Mutations in an antibody Fv directed at a DUF5348 domain-containing protein

The site on this DUF5348 domain-containing protein mixes acidic side chains with bulky tryptophans, spread mostly over loops and strands. A binder has to cover the nonpolar rings while accommodating carboxylates that are costly to remove from water. All structures and binding outcomes described here are computed, not measured.

Target: MKIKFKSEYHMNEFAGINLGWSSHNKDLTLRYGMNPFEVEVDVTGWWWDTVDGDFTIHKAGEGIYFEIVVAS

Starting Fv: VH: EVQLVESGAEVKKPGSSVKVSCKASGYIFTHRYIHWVRQAPGQGLEWMGGIFARYGSTYYAQKFQGRVTITADESTSTAYMELSSLRSEDTAVYYCARGHPRVFSQLDVWGQGTTVTVSS VL: QSALTQPASVSGSLGQSVTISCTGTSSDVGHLTDVSWYQQHPGKAPNLMIYEEYRALGVSNRFSGSKSGNTASLTISGLQAEDEADYYCSSLAGIYNVVFGGGTKLTVL

Co-folded model of the target and the binder:
């Protein structure tokens, strides 16, 4: 499944989450920018895991910053 | 599919050590914690510690500090838990469980458990 | 002396609802950070059911988690025979420590 940030505003908001404790979200934004990237739903259904294995996104808490890229 | 497969049951004498293995498959081993949780017969779950294989970082419950050693072998995707100076109260089922990089206490996939019996 | 207190047992009849509590009893867990619930059937490994209010994939909507103050609750509605199991809560304690509650045996009558 491919996702991308909804806007630069949403990307910047996501980058700030837990920034004082972890660079995870900031590093994700530096890796992909506004480009689509591929994720898989994890065994719990709570997380989108990037297929490269480096990042995870909390669907319920952080999913609002992304949109699903629909193939046409 | 994500799987954790543990080594077989052990019978040990007091004062000896046991080393339990946990082989991971179906995910990138270095990107998740492996935790160790034990359960004595008829008792609850007790967290012992964990390791993040990417950095070799280890974490131990204070109760087990000095007696437990947790290691990981990236080349075989296997974690190990070694408990020394065994006593009869160490008789338990020992589980490995996969942790989460963003929620330390979230243990989403468990091994089948390894029974360790300590008897004289 | 678990820092998370659960009732030792609860019971309910088929089709009824039960609630299992999990209360933080020390400063390390009094805020209940990253609460999870595990189900364990006899002879089996624990199974992660709930993280905060979120159900894991494949978990029935009969199971719900909630938290208020220093108490988290697992509610099981429409009780079925297969719900008979032991239930454990867990919380993050400090930064790199995990605490489990003492466990609750659910009996379905």
């Amino acid at each position: 499944m491919k996702i991308k940030f909804k806007s630069e505003y949403h990307m910047n908001e996501f980058a700030g989450i837990n920034l004082g404790w972890s660079s995870h979200n900031k590093d994700l934004t530096l890796r992909y920018g506004m480009n689509p990237f591929e994720v898989e739903v994890d065994v719990t259904g709570w997380w989108w895991d990037t297929v490269d294995g480096d990042f995870t996104i909390h669907k319920a808490g952080e999913g609002i910053y992304f949109e699903i890229v629909v193939a046409s | 599919e994500v799987q954790l497969v543990e080594s077989g049951a052990e019978v040990k004498k007091p004062g000896s050590s046991v080393k339990v293995s946990c082989k991971a498959s179906g995910y990138i081993f270095t990107h998740r914690y492996i935790h160790w949780v034990r359960q004595a017969p008829g008792q609850g779950l007790e967290w012992m510690g964990g390791i993040f294989a990417r950095y070799g970082s280890t974490y131990y419950a204070q109760k087990f500090q000095g007696r437990v050693t947790i290691t990981a072998d990236e080349s075989t995707s296997t974690a190990y838990m070694e408990l020394s100076s065994l006593r009869s109260e160490d008789t338990a089922v020992y589980y490995c469980a996969r942790g989460h990089p963003r929620v330390f206490s979230q243990l989403d996939v468990w091994g089948q458990g390894t029974t360790v019996t300590v008897s004289s | 002396q678990s820092a998370l207190t659960q009732p030792a047992s609860v019971s309910g009849s088929l089709g009824q609802s039960v609630t299992i509590s999990c209360t933080g009893t020390s400063s390390d867990v009094g805020h209940l950070t990253d609460v999870s619930w595990y189900q364990q059937h006899p002879g089996k490994a624990p199974n992660l059911m709930i993280y905060e209010e979120y159900r894991a994939l494949g978990v029935s909507n009969r199971f719900s988690g909630s938290k208020s103050g220093n108490t988290a609750s697992l509610t099981i509605s429409g009780l079925q025979a297969e719900d008979e199991a032991d239930y454990y809560c867990s919380s993050l304690a400090g930064i790199y420590n995990v605490v489990f509650g003492g466990g609750t045996k659910l009996t379905v009558l």

The prefixes H: and L: mark the binder's heavy and light chains, and unprefixed residues belong to the target. Numbering is sequential along each chain and follows no antibody scheme. The baseline is the best design so far, initially the starting Fv.

1. H to N at position H:100 and R to K at position H:102, both in CDR-H3, are together predicted to strengthen binding. H:N100 still lies against W47 and T56, while H:K102 keeps the salt bridge to E62 but leaves W47 and T56. The binder shifts, adding a salt bridge from H:R32 to D42 and hydrogen bonds from CDR-H2 to D52 and D54, which may explain the gain. This design becomes the baseline.

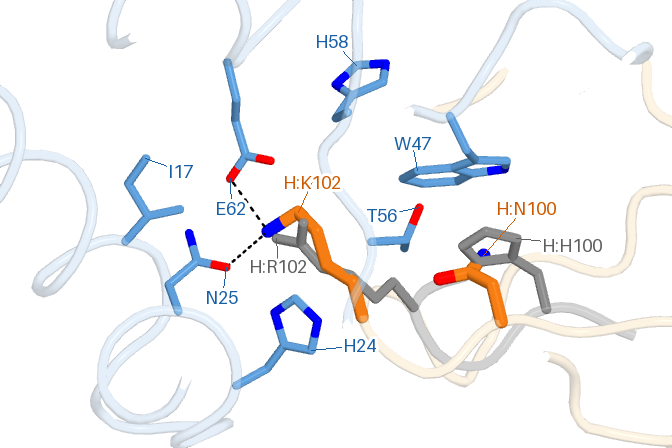
H to N at H:100 and R to K at H:102 near W47, T56 and E62, with old side chains gray, new ones orange and target residues blue. These views use one predicted model apiece and draw its polar contacts as dashes; the text follows the consensus of the predictions, so the two can differ.

2. R to K at position H:98 with Y to F at position L:51 is expected to hurt. The shorter lysine loses the arginine's salt bridge to D42, and framework residue L:F51 keeps W46 but trades H58 for W47. The pose moves and H:R32 also loses D42, plausibly leaving that acid poorly compensated.

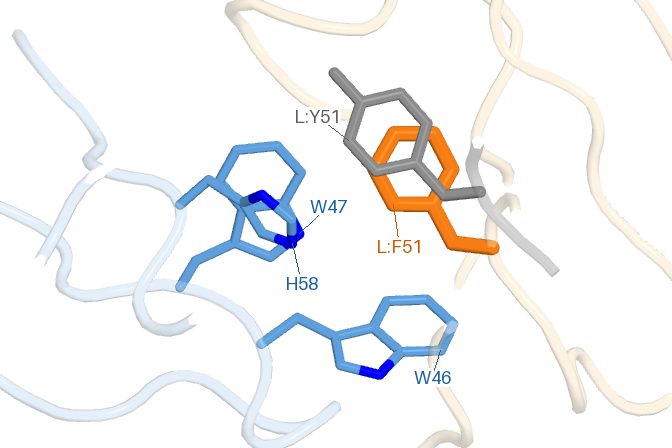
Y to F at L:51 beside W46, W47 and H58.

3. Y to R at position H:55, Y to G at position L:54 and L to Y at position L:57 are strongly disfavored by the calculation. H:R55 pairs with D54 but approaches the target's positive R31. Glycine removes the CDR-L2 ring that covers W46, H58, A60 and G61, and L:Y57 only grazes W46. Repulsion and lost packing could both contribute.

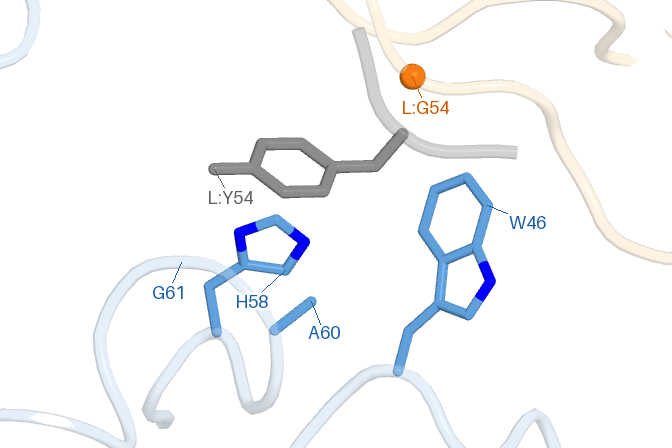
Y to G at L:54 beside W46, H58, A60 and G61.

4. R to E at position H:32 is predicted to be severely damaging. This CDR-H1 arginine forms salt bridges with D42 and D49, both of which glutamate would presumably repel. The model finds no reliable placement for the binder.

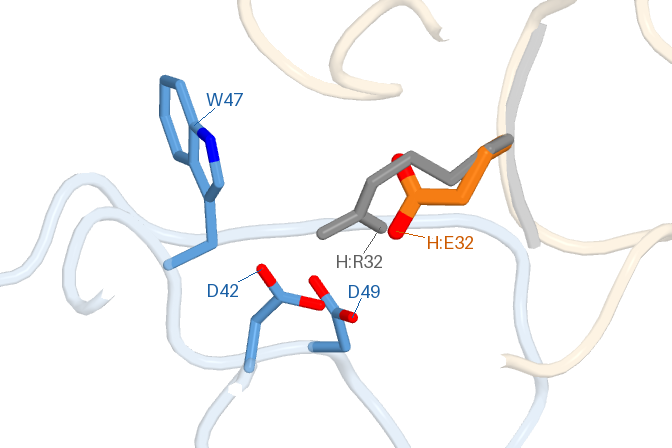
R to E at H:32, overlaid on the baseline pose, near D42, W47 and D49.

5. With R to N at position H:32, the modelled interaction gets much weaker. The pose is again uncertain. Asparagine is neutral, which suggests that losing the reach and charge needed for D42 and D49 is costly even without repulsion.

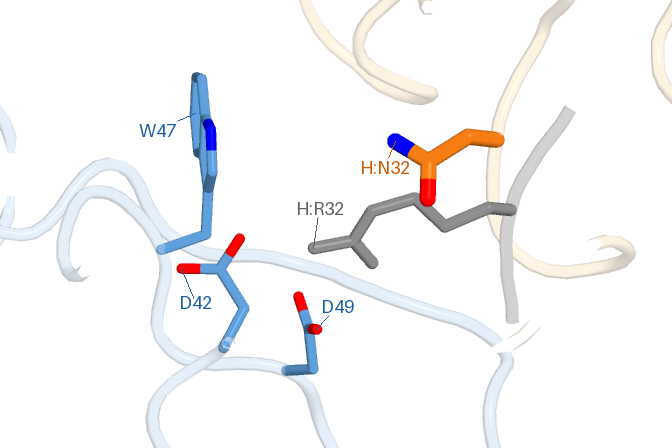
R to N at H:32 near D42, W47 and D49.

6. Y to M at position L:51 is predicted to weaken binding. Methionine retains W46 and H58 and adds W47, so the contacts alone do not explain the result. A rigid phenol may suit this aromatic patch better than a flexible chain.

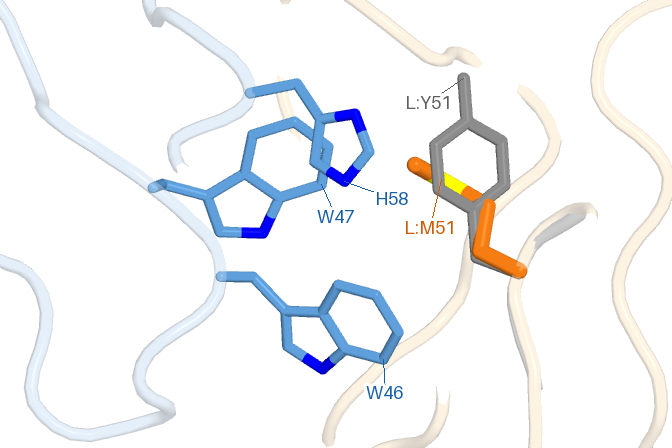
Y to M at L:51 beside W46, W47 and H58.

7. T to I at position L:33 is expected to help. Both residues rest against W21 from CDR-L1, but isoleucine replaces a hydroxyl with hydrocarbon, probably a better match for the indole ring. The mutation joins the baseline.

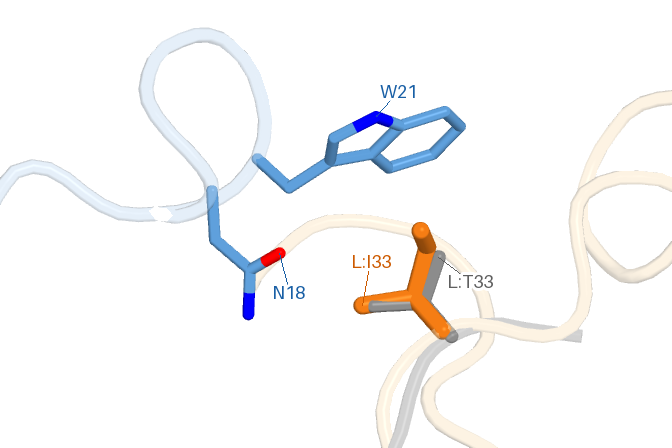
T to I at L:33 near N18 and W21.

8. N to S at position H:100 with V to Y at position H:103 is predicted to weaken binding greatly. Both original residues touch W47, and H:N100 also meets T56. Tyrosine may crowd the tryptophan, but the new design has no dependable pose in which to check this.

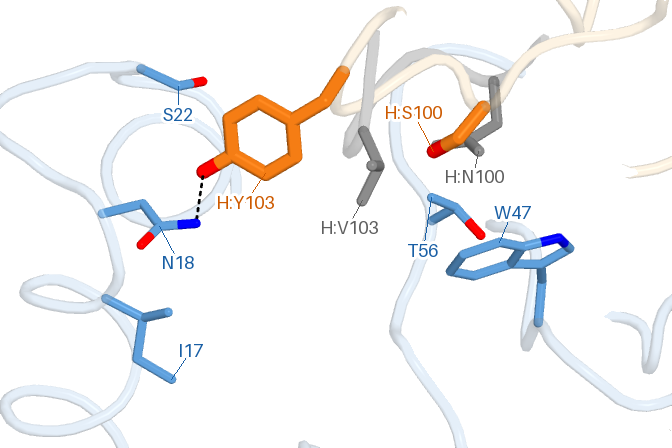
N to S at H:100 and V to Y at H:103 near I17, W47 and T56.

9. P to R at position H:101 is disfavored by the calculation. Proline lies across D54, F55 and T56, whereas arginine touches only D54 and forms no salt bridge. Compact shape seems to matter more than charge here, and packing gained elsewhere does not compensate.

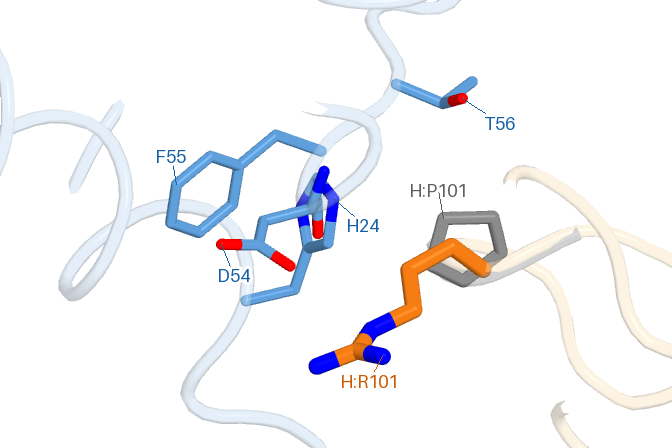
P to R at H:101 beside D54, F55 and T56.

10. I to T at position H:28 with N to H at position H:100 is expected to hurt badly. Threonine gives up a marginal contact with E40, while histidine keeps W47 and T56. The binder shifts and loses the links to D42, D52 and D54 acquired in design 1, suggesting that H:100 influences how the heavy chain seats.

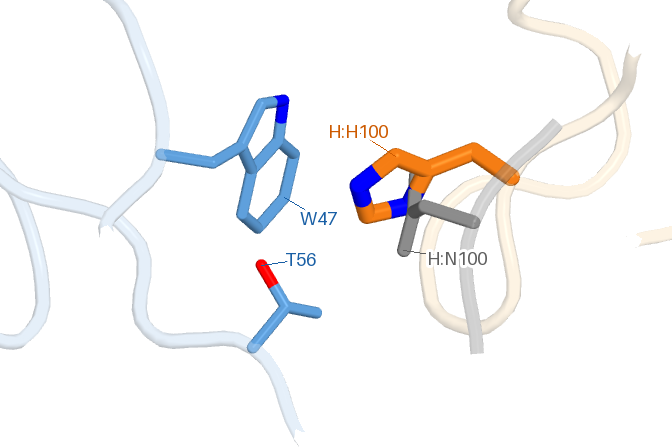
N to H at H:100 beside W47 and T56.

11. With N to K at position H:100, R to Q at position L:55 and L to D at position L:57, the modelled interaction gets weaker. H:K100 pairs with D42 and D49, and the new light-chain residues make backbone hydrogen bonds to W46 and T44. However, H:R32 and H:R98 both lose D42, so the lysine may be displacing that acid's existing partners.

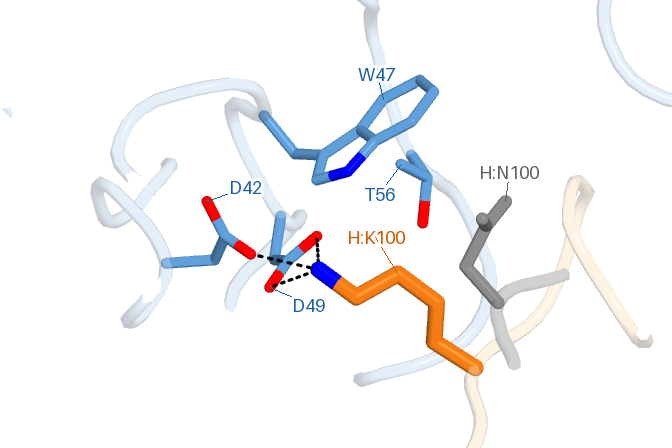
N to K at H:100 near D42, W47, D49 and T56.

12. R to K at position H:54, Q to I at position H:106 and E to N at position L:53 are predicted to be advantageous. H:K54 preserves the bonds to the D52 backbone and to D54, while H:I106 extends its position's packing from W47 to W46. L:N53, like the glutamate, makes no lasting contact, but it reduces the negative charge brought to an acidic site. Either packing or charge could be responsible, and all three mutations enter the baseline.

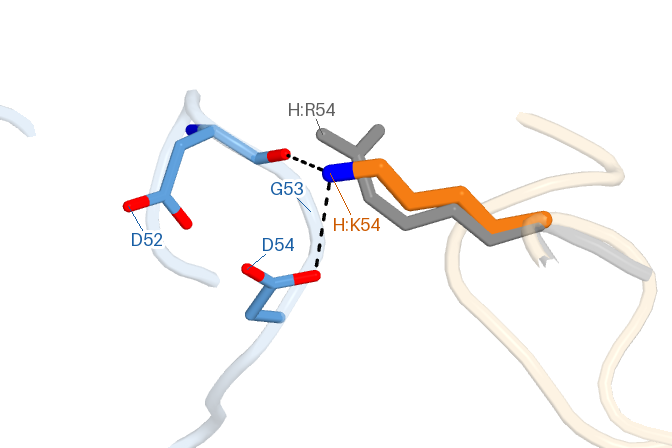
R to K at H:54 beside D52, G53 and D54.

13. K to R at position H:102 with L to P at position L:57 is predicted to be tolerated, with no clear gain. Arginine keeps H24, T56 and the E62 salt bridge and adds a hydrogen bond to N25. Proline settles against G45 and W46, where leucine makes only glancing contact with the loop. These extra contacts bring no evident benefit, and the baseline stands.

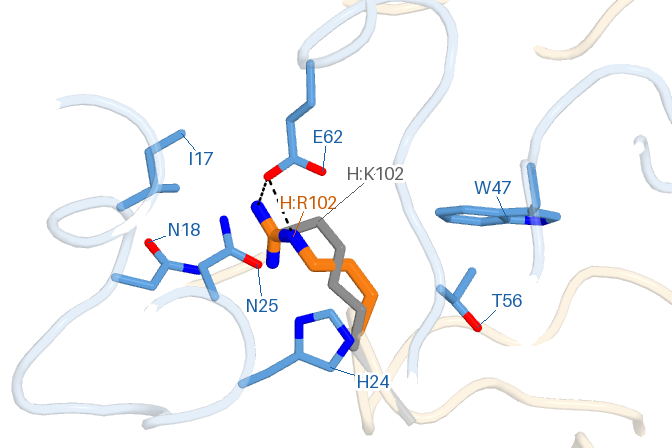
K to R at H:102 near H24, N25, T56 and E62.

14. R to H at position H:32, N to H at position H:100 and K to R at position H:102 are predicted to be highly damaging. H:H32 loses both D42 and D49, and the shifted pose breaks CDR-H2 bonds to D52 and D54. H:H100 gains a hydrogen bond to W47, and H:R102 retains E62. Earlier designs point to the histidines as the likelier cause.

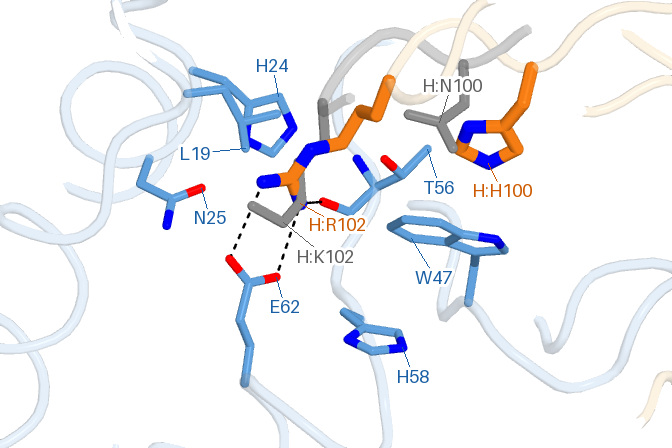
N to H at H:100 and K to R at H:102 near H24, W47, T56 and E62.

15. Y to F at position L:54 with R to K at position L:55 leaves predicted binding about the same. Phenylalanine still covers H58, A60 and G61 and also reaches W46, so the hydroxyl appears dispensable. Either residue at L:55 merely brushes W46. Neither mutation is kept.

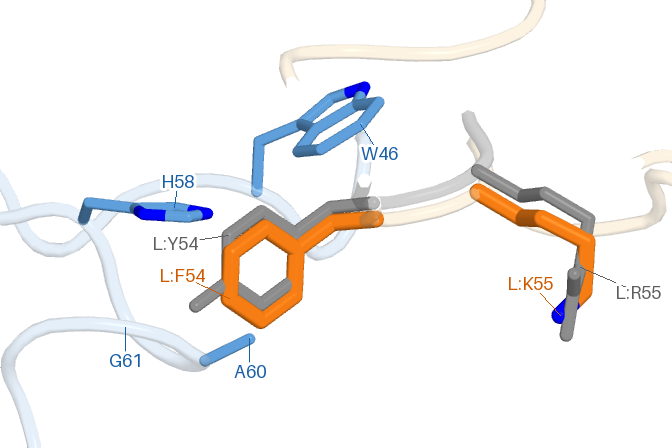
Y to F at L:54 and R to K at L:55 near W46, H58, A60 and G61.

16. R to K at position H:32, K to Y at position H:102 and R to I at position L:55 are together neutral in the calculation. H:K32 holds D49 but not D42, and L:55 stays peripheral. H:Y102 replaces the E62 salt bridge with hydrogen bonds to N18, N25 and E62, which may substitute for charge, although L:D34 loses its bond to N18. The baseline is unchanged.

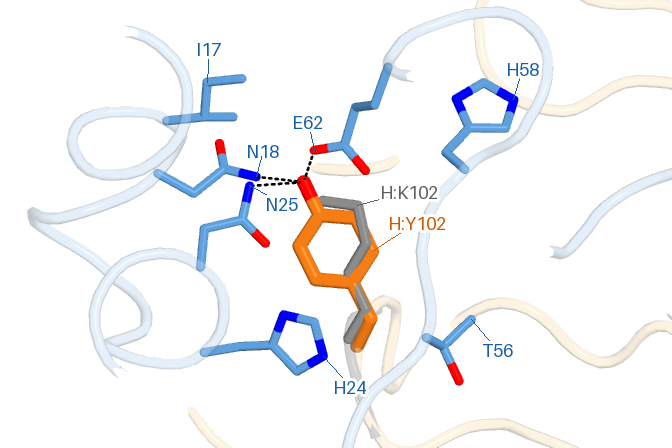
K to Y at H:102 near N18, H24, N25 and E62.

17. V to L at position H:103 with Y to H at position L:54 is strongly disfavored by the calculation. Leucine still meets W47, but H:N100 no longer does, perhaps because the added bulk disturbs the fit. The smaller, more polar L:H54 exchanges G61 for W46. These modest changes do not fully explain so large an effect.

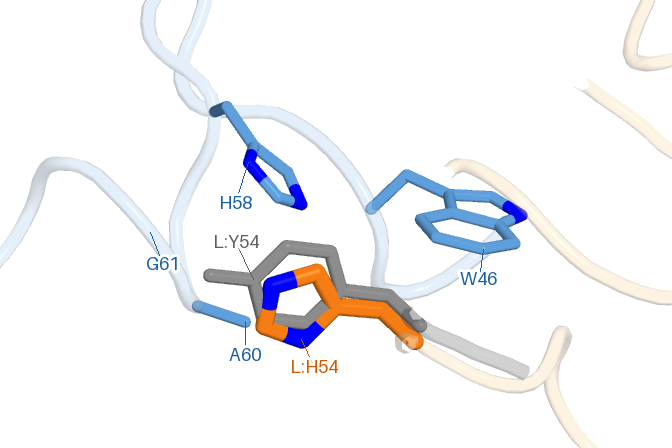
Y to H at L:54 beside W46, H58, A60 and G61.

18. With F to L at position H:52 and K to P at position H:102, the modelled interaction gets far weaker. Leucine loses a faint contact with G53. Proline touches H24, W47 and T56 but offers E62 no partner. It may also distort CDR-H3, since H:N100 loses T56 and H:P101 loses F55.

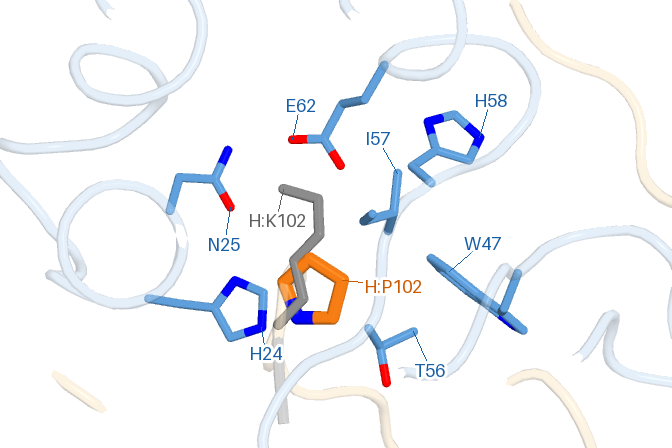
K to P at H:102 near H24, W47, T56 and E62.

Design 12 is the best overall and is predicted to bind far more strongly than the starting Fv, with a confidently modelled interface. It accumulates H:K54, H:N100, H:K102, H:I106, L:I33 and L:N53.

Final Fv: VH: EVQLVESGAEVKKPGSSVKVSCKASGYIFTHRYIHWVRQAPGQGLEWMGGIFAKYGSTYYAQKFQGRVTITADESTSTAYMELSSLRSEDTAVYYCARGNPKVFSILDVWGQGTTVTVSS VL: QSALTQPASVSGSLGQSVTISCTGTSSDVGHLIDVSWYQQHPGKAPNLMIYENYRALGVSNRFSGSKSGNTASLTISGLQAEDEADYYCSSLAGIYNVVFGGGTKLTVL

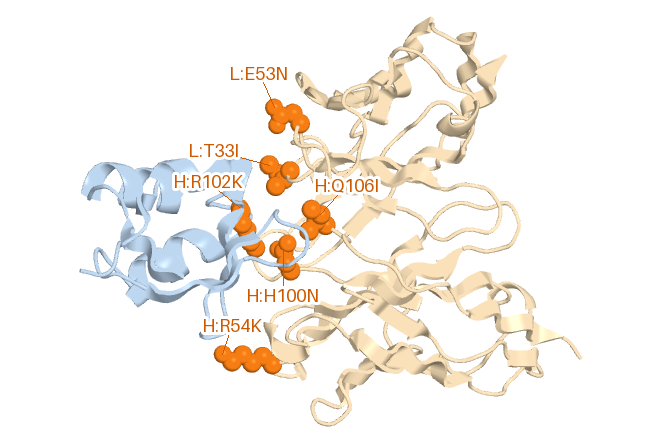
The final complex, with the target pale blue, the binder pale orange and side chains that differ from the start shown as orange spheres.

The predictions favor well-placed positive charges opposite the target's acids: H:R32 at D42 and D49, H:R98 at D42, and a basic H:54 at D54. The evidence is clearest at H:32, where only lysine, tested alongside other mutations, is a tolerated replacement. At H:102 they favor a side chain that can bond to E62, whether lysine, arginine or tyrosine.

Around the tryptophans they favor close nonpolar packing, with L:I33 on W21, L:Y51 on W46, H:V103 on W47 and, as part of a combined change, H:I106 across W46 and W47. H:N100 and H:P101 suit the surface around T56, and tyrosine or phenylalanine at L:54 suits H58, A60 and G61.

Single mutations argue against glutamate or asparagine at H:32, methionine at L:51 and arginine at H:101. Combined mutations argue, less certainly, against replacing H:N100, enlarging H:V103, shrinking the L:54 side chain or placing proline at H:102. Added charge is not favored where it displaces existing salt bridges or packing.